Fitting a small binder to a helical patch on glyoxalase

The surface of glyoxalase covered by this 63-residue minibinder consisted mainly of one helix face and the loops beside it. It offered charged and polar groups at one end, and methionine, tyrosine and proline side chains toward the other. All structures and outcomes here came from computation, not from experiment.

Target sequence: MDTINYNNPDSGKKGGVVFLRTTMLSTLKDFYINEAGCELWLDQRSCAILKHGNQLFGFCEASEPDLCGILTFFYTDTKMVDHMYMKLHDRTDTPPVKNDKYRIYHFFAHDPEGRRIEFQVFLHALPEY

Starting binder sequence: SPDEVTEEEVQELVLQGKAIIHFDDNGEVTLFKRESVSPELVERLVAYAKRKYGTDVELEVVN

This is the structural model for those sequences.
């Protein structure tokens, strides 16, 4: 459902983008779009901004990559987490598990540059976003 | 019986990324599997899932 960048005339709307440096922009674009379920949001030639639901994140070509941190993608259905685990198995260490401390069902993988990424469902109600 | 998959075998297949059985609160069961999983093993997994969850099993191929 909703809602985001489509047909929203509200000039007071705010957004954000986290940018990371990469040495392999083309490869990362292909991976995040074709394997990780993201879409290209804005192409800036030496940078690209990708979208997954409400999340915008970008990569800019550079001589050194930013590999710290975790890009976390979430879904509403645990079936999608199992699907993504199977799809990305070659890039994972462990199968999906329930983490009771955070009440999530999730697994970790790495992108082609070695950056840690996470796929999960929150197993509790969420605030509006 | 020696022809039935065990929970240990199912767990091993999950770790190997060859198959995973998903059960949701709506009573739907899906067997995700790779194309490389033999039809014989698929039949054993479907039988296991039907016995465990008591319902039909949907198949989805993931590669």
């Amino acid at each position: 459902m909703d809602t985001i960048n489509y047909n929203n005339p509200d000039s007071g709307k705010k957004g954000g983008v986290v940018f990371l440096r990469t040495t392999m922009l083309s490869t990362l674009k292909d991976f995040y779009i074709n394997e990780a379920g993201c879409e290209l949001w804005l192409d800036q030639r030496s940078c690209a901004i990708l979208k997954h639901g409400n999340q915008l994140f970008g990569f800019c070509e550079a001589s050194e990559p930013d590999l710290c941190g975790i890009l976390t993608f979430f879904y509403t259905d645990t079936k999608m987490v199992d699907h993504m685990y199977m799809k990305l198995h070659d890039r994972t260490d462990t199968p999906p598990v329930k983490n009771d401390k955070y009440r999530i069902y999730h697994f970790f993988a790495h992108d082609p540059e070695g950056r840690r990424i996470e796929f999960q469902v929150f197993l509790h109600a969420l605030p509006e976003y | 019986s020696p022809d039935e998959v065990t929970e240990e075998e199912v767990q091993e297949l999950v770790l190997q990324g060859k198959a995973i059985i998903h059960f949701d609160d709506n009573g739907e069961v899906t067997l995700f599997k790779r194309e490389s999983v033999s039809p014989e093993l698929v039949e054993r997994l479907v039988a296991y899932a039907k016995r465990k969850y008591g319902t039909d099993v949907e198949l989805e191929v993931v590669n």

Every residue named below with a number of 76 or higher belongs to the target, and the rest belong to the binder. In the starting model, the binder's strands lay against target Lys79, Asp82, His83 and Met86, while its first helix reached Tyr85, His89 and Pro95. Each step introduced mutations into the template, meaning the best design up to that point.

Step 1 was p.Gly17Met/p.Ala19Asp/p.His22Phe. The Gly17 backbone had hydrogen-bonded to His89, Ala19 had grazed Met86, and His22 had hydrogen-bonded to Thr78 and the Lys79 backbone while resting against Asp82. Checked in silico, this looked like a large downgrade and was dropped. No reliable binding geometry emerged. Phenylalanine cannot make histidine's side-chain hydrogen bonds, but any of the three mutations could have been responsible.

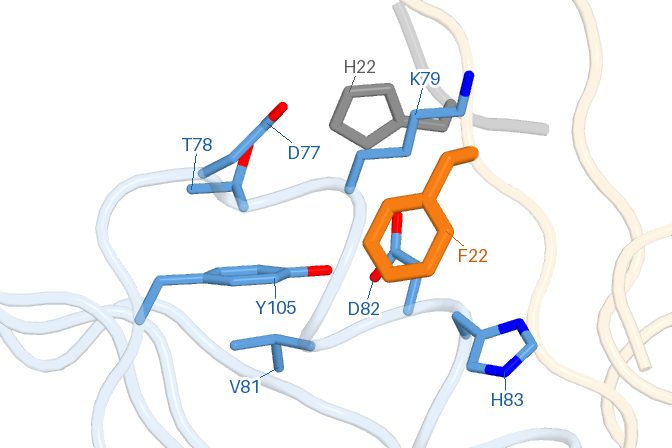
The p.His22Phe mutation is overlaid on the template's pose near target Thr78, Lys79 and Asp82, with the old side chain gray, the new one orange and target residues blue. Here and below, any dashes link polar atoms that lie close in one sampled model; a bond that most other predictions lack is treated as absent in the text.

Step 2 was p.Lys18Leu/p.Thr55Val, both in loops. Lys18 had only brushed Met86, and Thr55 had no lasting target contact. The pair made predicted binding weaker, so the template stayed. The variant could not be placed with confidence, and such sparse original contacts did not explain the loss.

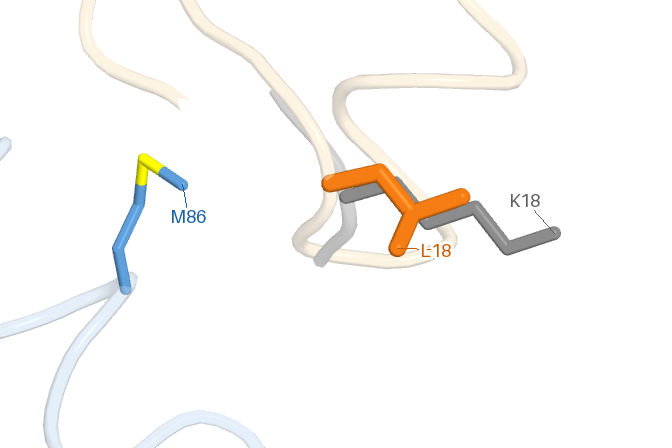
The p.Lys18Leu mutation is shown beside target Met86.

Step 3 was p.Val14Thr/p.Asn26Lys. Val14, in the first helix, had leaned on Pro95 and hydrogen-bonded through its backbone to Tyr85, while loop residue Asn26 had no regular partner. In the prediction, the pair seemed to help binding, and it became the template. Thr14 kept both contacts and Lys26 formed a salt bridge with Asp77, although Thr30 lost its hydrogen bond to Lys79. The new charge pair may have contributed, but neither mutation was tested alone.

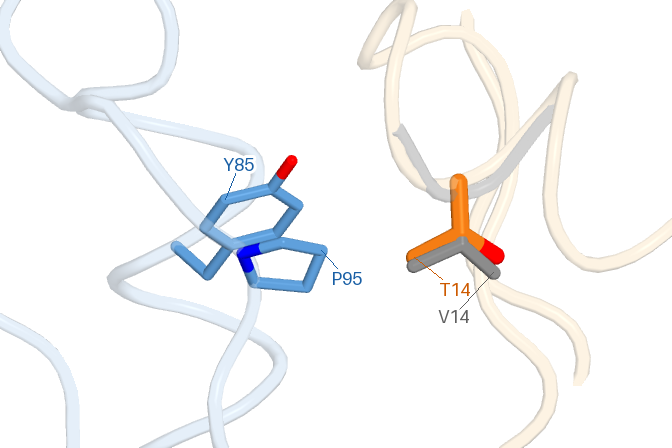
The p.Val14Thr mutation is shown with target Tyr85 and Pro95.

Step 4 was p.Lys33Asp/p.Glu58Asp, in the second and third strands. Lys33 had lightly touched Met86, and Glu58 had formed a salt bridge with Lys79. This binder was predicted to bind far more weakly than the template and was discarded. Its placement was uncertain. The shorter aspartate might have fallen short of Lys79, or the charge reversal might have disturbed the sheet.

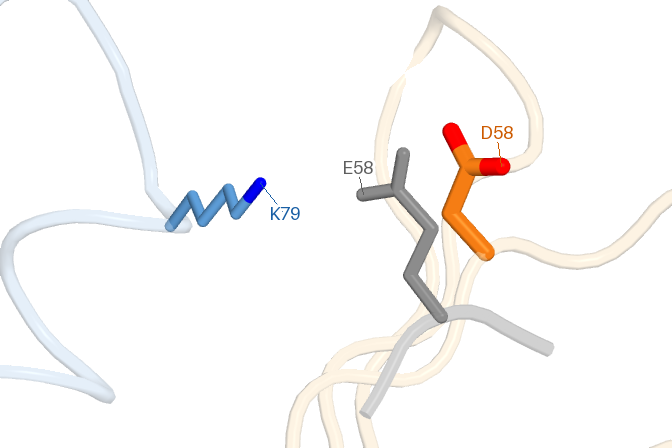
The p.Glu58Asp mutation is overlaid on the template's pose beside target Lys79.

Step 5 was p.Lys18Leu/p.His22Ser/p.Arg34Lys. Lys18 had skimmed Met86, His22 had sat among Thr78, Lys79 and Asp82, and loop residue Arg34 had lain against Met86 and hydrogen-bonded to its backbone. The combination appeared to help modelled binding and was carried forward. Ser22 hydrogen-bonded to Asp82, a natural pairing of hydroxyl and carboxylate, while Leu18 and Lys34 kept their predecessors' contacts. The Phe23 backbone gained a bond to Thr78, Glu28 replaced Glu58 in bridging to Lys79, Lys26 lost its bridge, and Asp25 approached the like-charged Asp77. The smaller serine plausibly let the strand settle differently, though its share was not isolated.

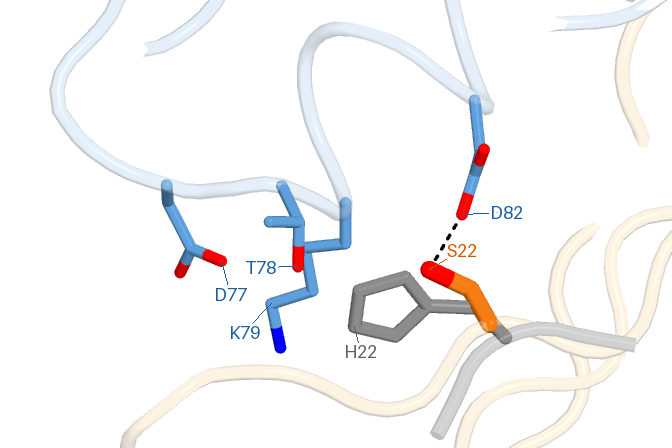
The p.His22Ser mutation is shown with target Asp77, Thr78, Lys79 and Asp82.

Step 6 was p.Leu15Ala/p.Glu35Pro/p.Ala49Gly. Only Leu15 had engaged the target, resting on Pro95 with a backbone hydrogen bond to His89. Predicted binding persisted roughly unchanged, and the template was retained. Ala15 made only glancing contact with Tyr85, His89 and Pro95, suggesting that leucine's bulk was dispensable, unless the other mutations compensated.

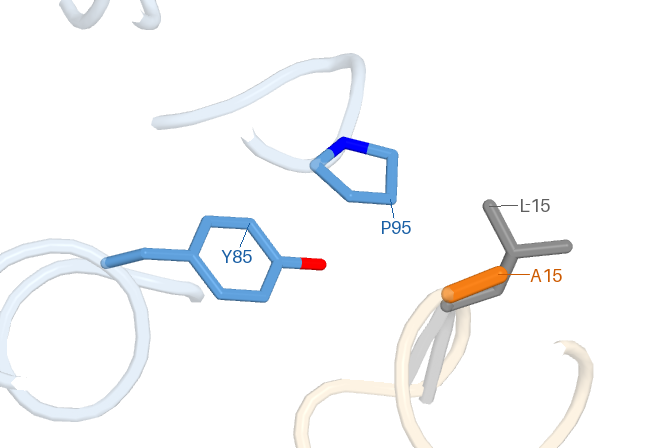
The p.Leu15Ala mutation is shown with target Tyr85 and Pro95.

Step 7 was p.Ile20Ala/p.Lys34Val. Ile20, on the first strand, had pressed against Asp82 and Met86, and Lys34 had contacted Met86 and hydrogen-bonded to its backbone. Computationally, this looked like a severe downgrade and was set aside. No dependable arrangement was found. Alanine probably left a gap, and valine has no side-chain donor to offer a backbone carbonyl.

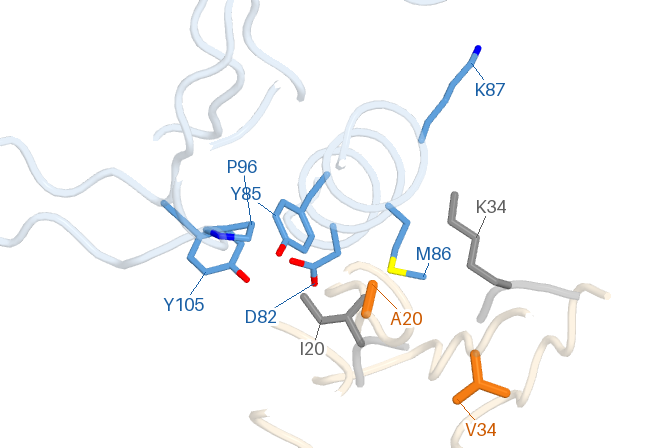
The p.Ile20Ala/p.Lys34Val mutations are overlaid on the template's pose near target Asp82, Met86 and Lys87.

Step 8 was p.Leu15Phe/p.Ile20Thr/p.Ser22Ala. Leu15 had met His89 and Pro95, Ile20 had covered Asp82 and Met86, and Ser22 had hydrogen-bonded to Asp82. These mutations made computed binding much weaker and were not kept. Phe15 preserved its contacts and added a backbone bond to Tyr85, but Thr20 reached only Met86 and Ala22 lost the hydrogen bond. Contacts around Lys79 also shifted, costing the Glu28 salt bridge. A looser hold on Asp82 was one likely cause.

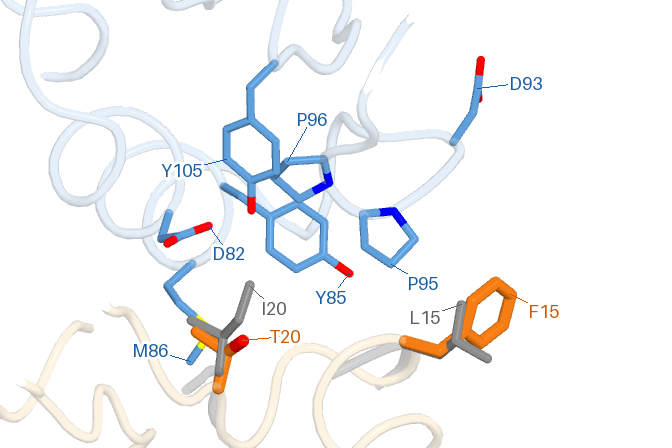
The p.Leu15Phe/p.Ile20Thr mutations are shown with target Asp82, Tyr85, Met86 and Pro95.

Step 9 was p.Gln16Met/p.Ala19Ser. Gln16 had just reached His89, and Ala19 had just reached Met86. The pair seemed to hurt predicted binding badly, leaving the template in place. The modelled complex was unreliable, and those faint contacts gave no explanation for so large an effect.

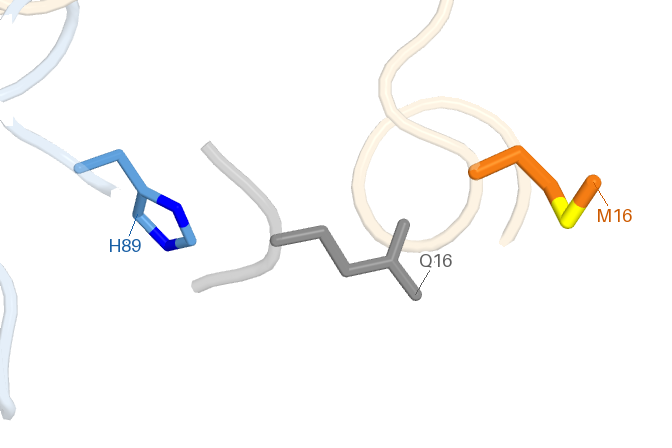
The p.Gln16Met mutation is overlaid on the template's pose beside target His89.

Step 10 was p.Ile20Asp/p.Asp25Lys/p.Lys26Tyr. Ile20 had lain over Asp82 and Met86, Asp25 had been close to Asp77, and Lys26 no longer had a steady partner. This binder was expected to bind far more weakly than the template and was rejected. Its position remained unresolved. A carboxylate placed against Asp82 could have outweighed any benefit of a positive charge near Asp77.

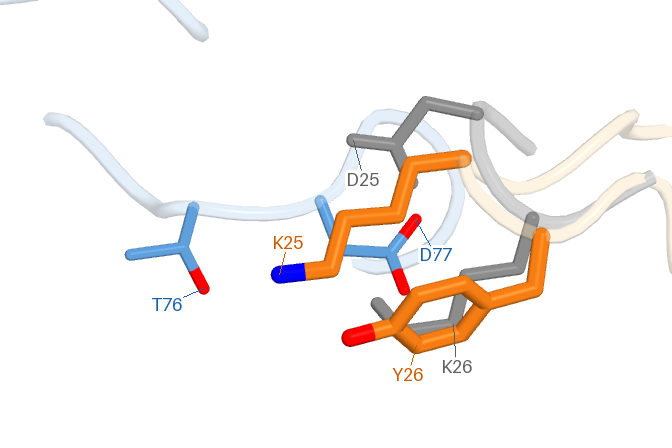
The p.Asp25Lys/p.Lys26Tyr mutations are overlaid on the template's pose near target Thr76 and Asp77.

Step 11 was p.Leu18Tyr/p.Ile20Gln/p.Phe32Asn. Leu18 had grazed Met86, Ile20 had contacted Asp82 and Met86, and Phe32, on the second strand, had spanned Lys79, Asp82 and His83. The set appeared to hurt modelled binding greatly and went no further. No trustworthy complex resulted. Turning two nonpolar residues into amides probably weakened the central hydrophobic patch, since amides are costly to bury without hydrogen-bond partners.

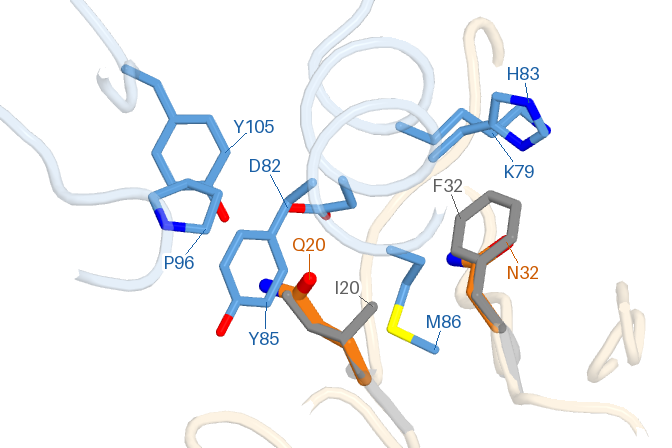
The p.Ile20Gln/p.Phe32Asn mutations are overlaid on the template's pose near target Lys79, Asp82, His83 and Met86.

Step 12 was p.Leu15Ile/p.Lys26Val/p.Val62Ala. Leu15 had engaged His89 and Pro95, Lys26 had been free of stable contacts, and Val62, near the binder's C-terminus, had nestled against His83, Met86 and Lys87. Predicted binding deteriorated sharply relative to the template, which stayed. Ile15 kept its contacts and Val26 made none, but Ala62 touched only Met86. Lost packing at position 62 was the most visible candidate, though an unproven one.

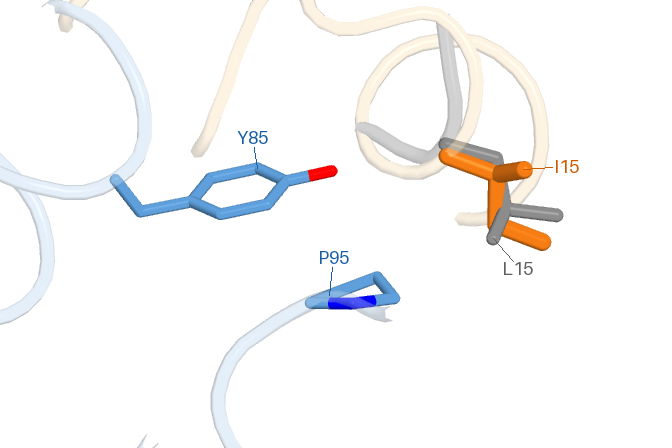
The p.Leu15Ile mutation is shown with target Tyr85 and Pro95.

Step 13 was p.Ala19Pro/p.Ile20Val. Ala19 had marginal contact with Met86, while Ile20 had sat against both Met86 and Asp82. In silico, this looked like a major downgrade and was abandoned. The binder had no well-defined placement. Proline lacks a backbone NH and may have distorted the strand, while valine offered less reach than isoleucine.

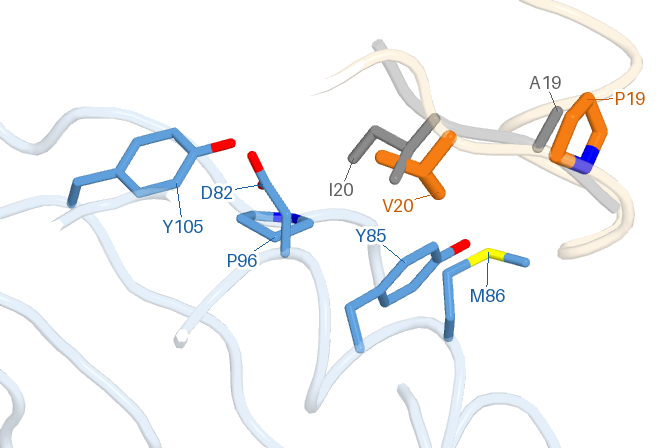
The p.Ala19Pro/p.Ile20Val mutations are shown with target Asp82, Tyr85, Met86 and Pro96.

Step 14 was p.Gly17Tyr/p.Phe32Gln/p.Lys34Met. Gly17 had bonded through its backbone to His89, Phe32 had covered Lys79, Asp82 and His83, and Lys34 had bonded to the Met86 backbone. The mutations made predicted binding far weaker, and the template stood. New contacts could not be assigned reliably. Losing glycine's backbone freedom, the aromatic ring at position 32 or lysine's hydrogen-bond donor could each have mattered.

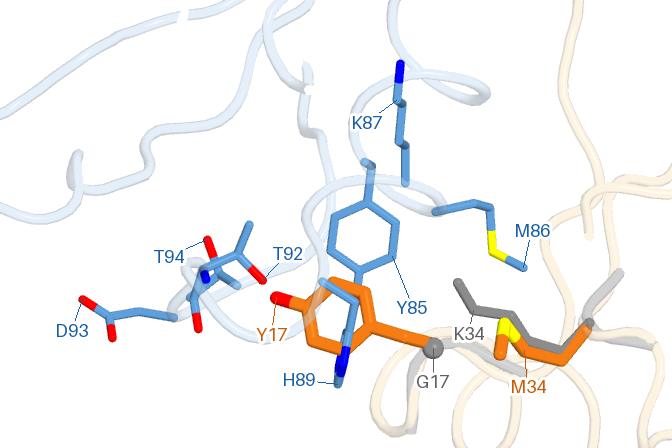
The p.Gly17Tyr/p.Lys34Met mutations are overlaid on the template's pose near target Tyr85, Met86, Lys87 and His89.

Step 15 was p.Glu4Pro/p.Asp25Ser/p.Arg51Glu. Asp25 had faced the negative charge of Asp77, and the other two had no persistent target contact. The set seemed about neutral for computed binding and was not adopted. Ser25 hydrogen-bonded to Asp77 through both side chain and backbone, but Glu28 lost its salt bridge to Lys79. Gain and loss may have cancelled.

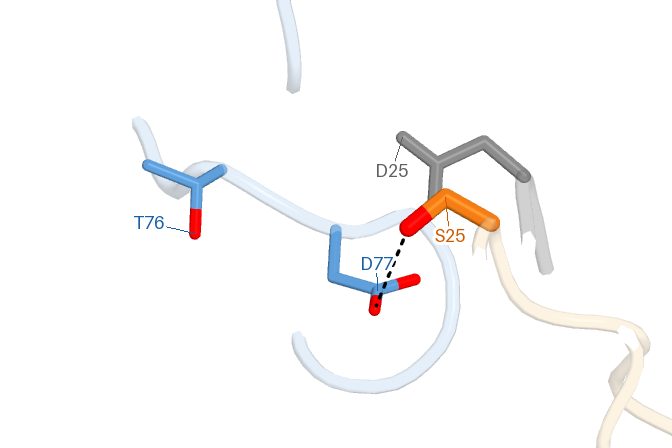
The p.Asp25Ser mutation is shown with target Thr76 and Asp77.

Step 16 was p.Gln16Tyr/p.Ile20Met/p.Asp25Asn. Gln16 had brushed His89, Ile20 had rested on Asp82 and Met86, and Asp25 had remained near Asp77. This binder was predicted to bind more strongly than the template and replaced it. Tyr16 stayed peripheral, Met20 kept both contacts and extended to Pro96, and Asn25 hydrogen-bonded to the backbones of Thr76 and Thr78. Phe32 gained contact with Met86 as Lys34 stopped leaning on it, and the Phe23 hydrogen bond and Glu28 salt bridge disappeared. Longer nonpolar reach and relief of charge repulsion plausibly both helped, but could not be separated.

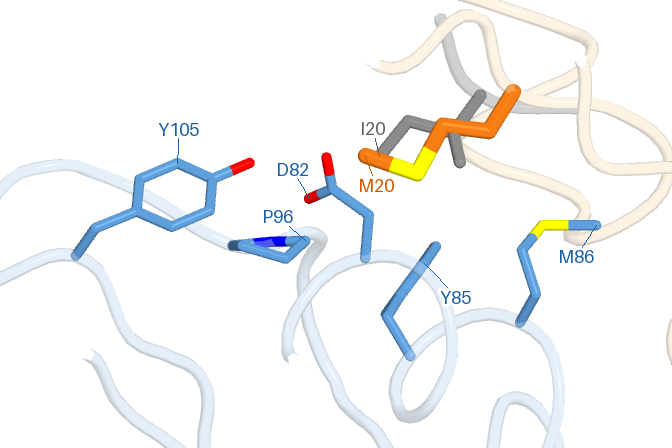
The p.Ile20Met mutation is shown with target Asp82, Tyr85, Met86, Pro96 and Tyr105.

That design was the best overall, with a confidently modelled interface and far better predicted binding than the start. It carried p.Val14Thr/p.Gln16Tyr/p.Lys18Leu/p.Ile20Met/p.His22Ser/p.Asp25Asn/p.Asn26Lys/p.Arg34Lys.

Final binder sequence: SPDEVTEEEVQELTLYGLAMISFDNKGEVTLFKKESVSPELVERLVAYAKRKYGTDVELEVVN

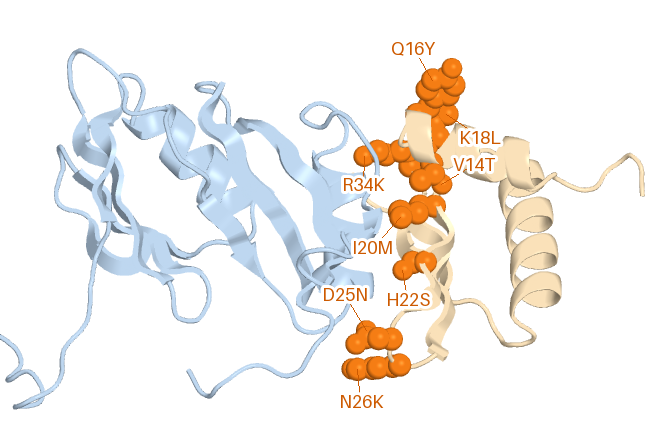
The whole final complex is shown with the target pale blue, the binder pale orange and side chains that differ from the start as orange spheres.

Because mutations always came in groups, the preferences at single positions remained inferences. The predictions favored a nonpolar center over target Met86: a long, flexible methionine at binder position 20, an aromatic ring at 32 and valine rather than alanine at 62. Around it they favored matched polar partners, with Ser22 for target Asp82, a neutral Asn25 for the backbone of target Thr76 and Thr78, and a donor such as Lys34 for the target Met86 backbone. Binder Glu60, never varied, supplied a salt bridge to target Lys79, while positions 14, 15 and 17 held target Tyr85 and His89 through backbone hydrogen bonds.

The predictions disfavored designs that shrank position 20, made 20 or 32 polar, removed the donor at 22 or 34, or replaced Gly17 or Ala19. Overall, they favored a well-filled hydrophobic center with uncharged hydrogen-bonding groups facing the target's aspartates.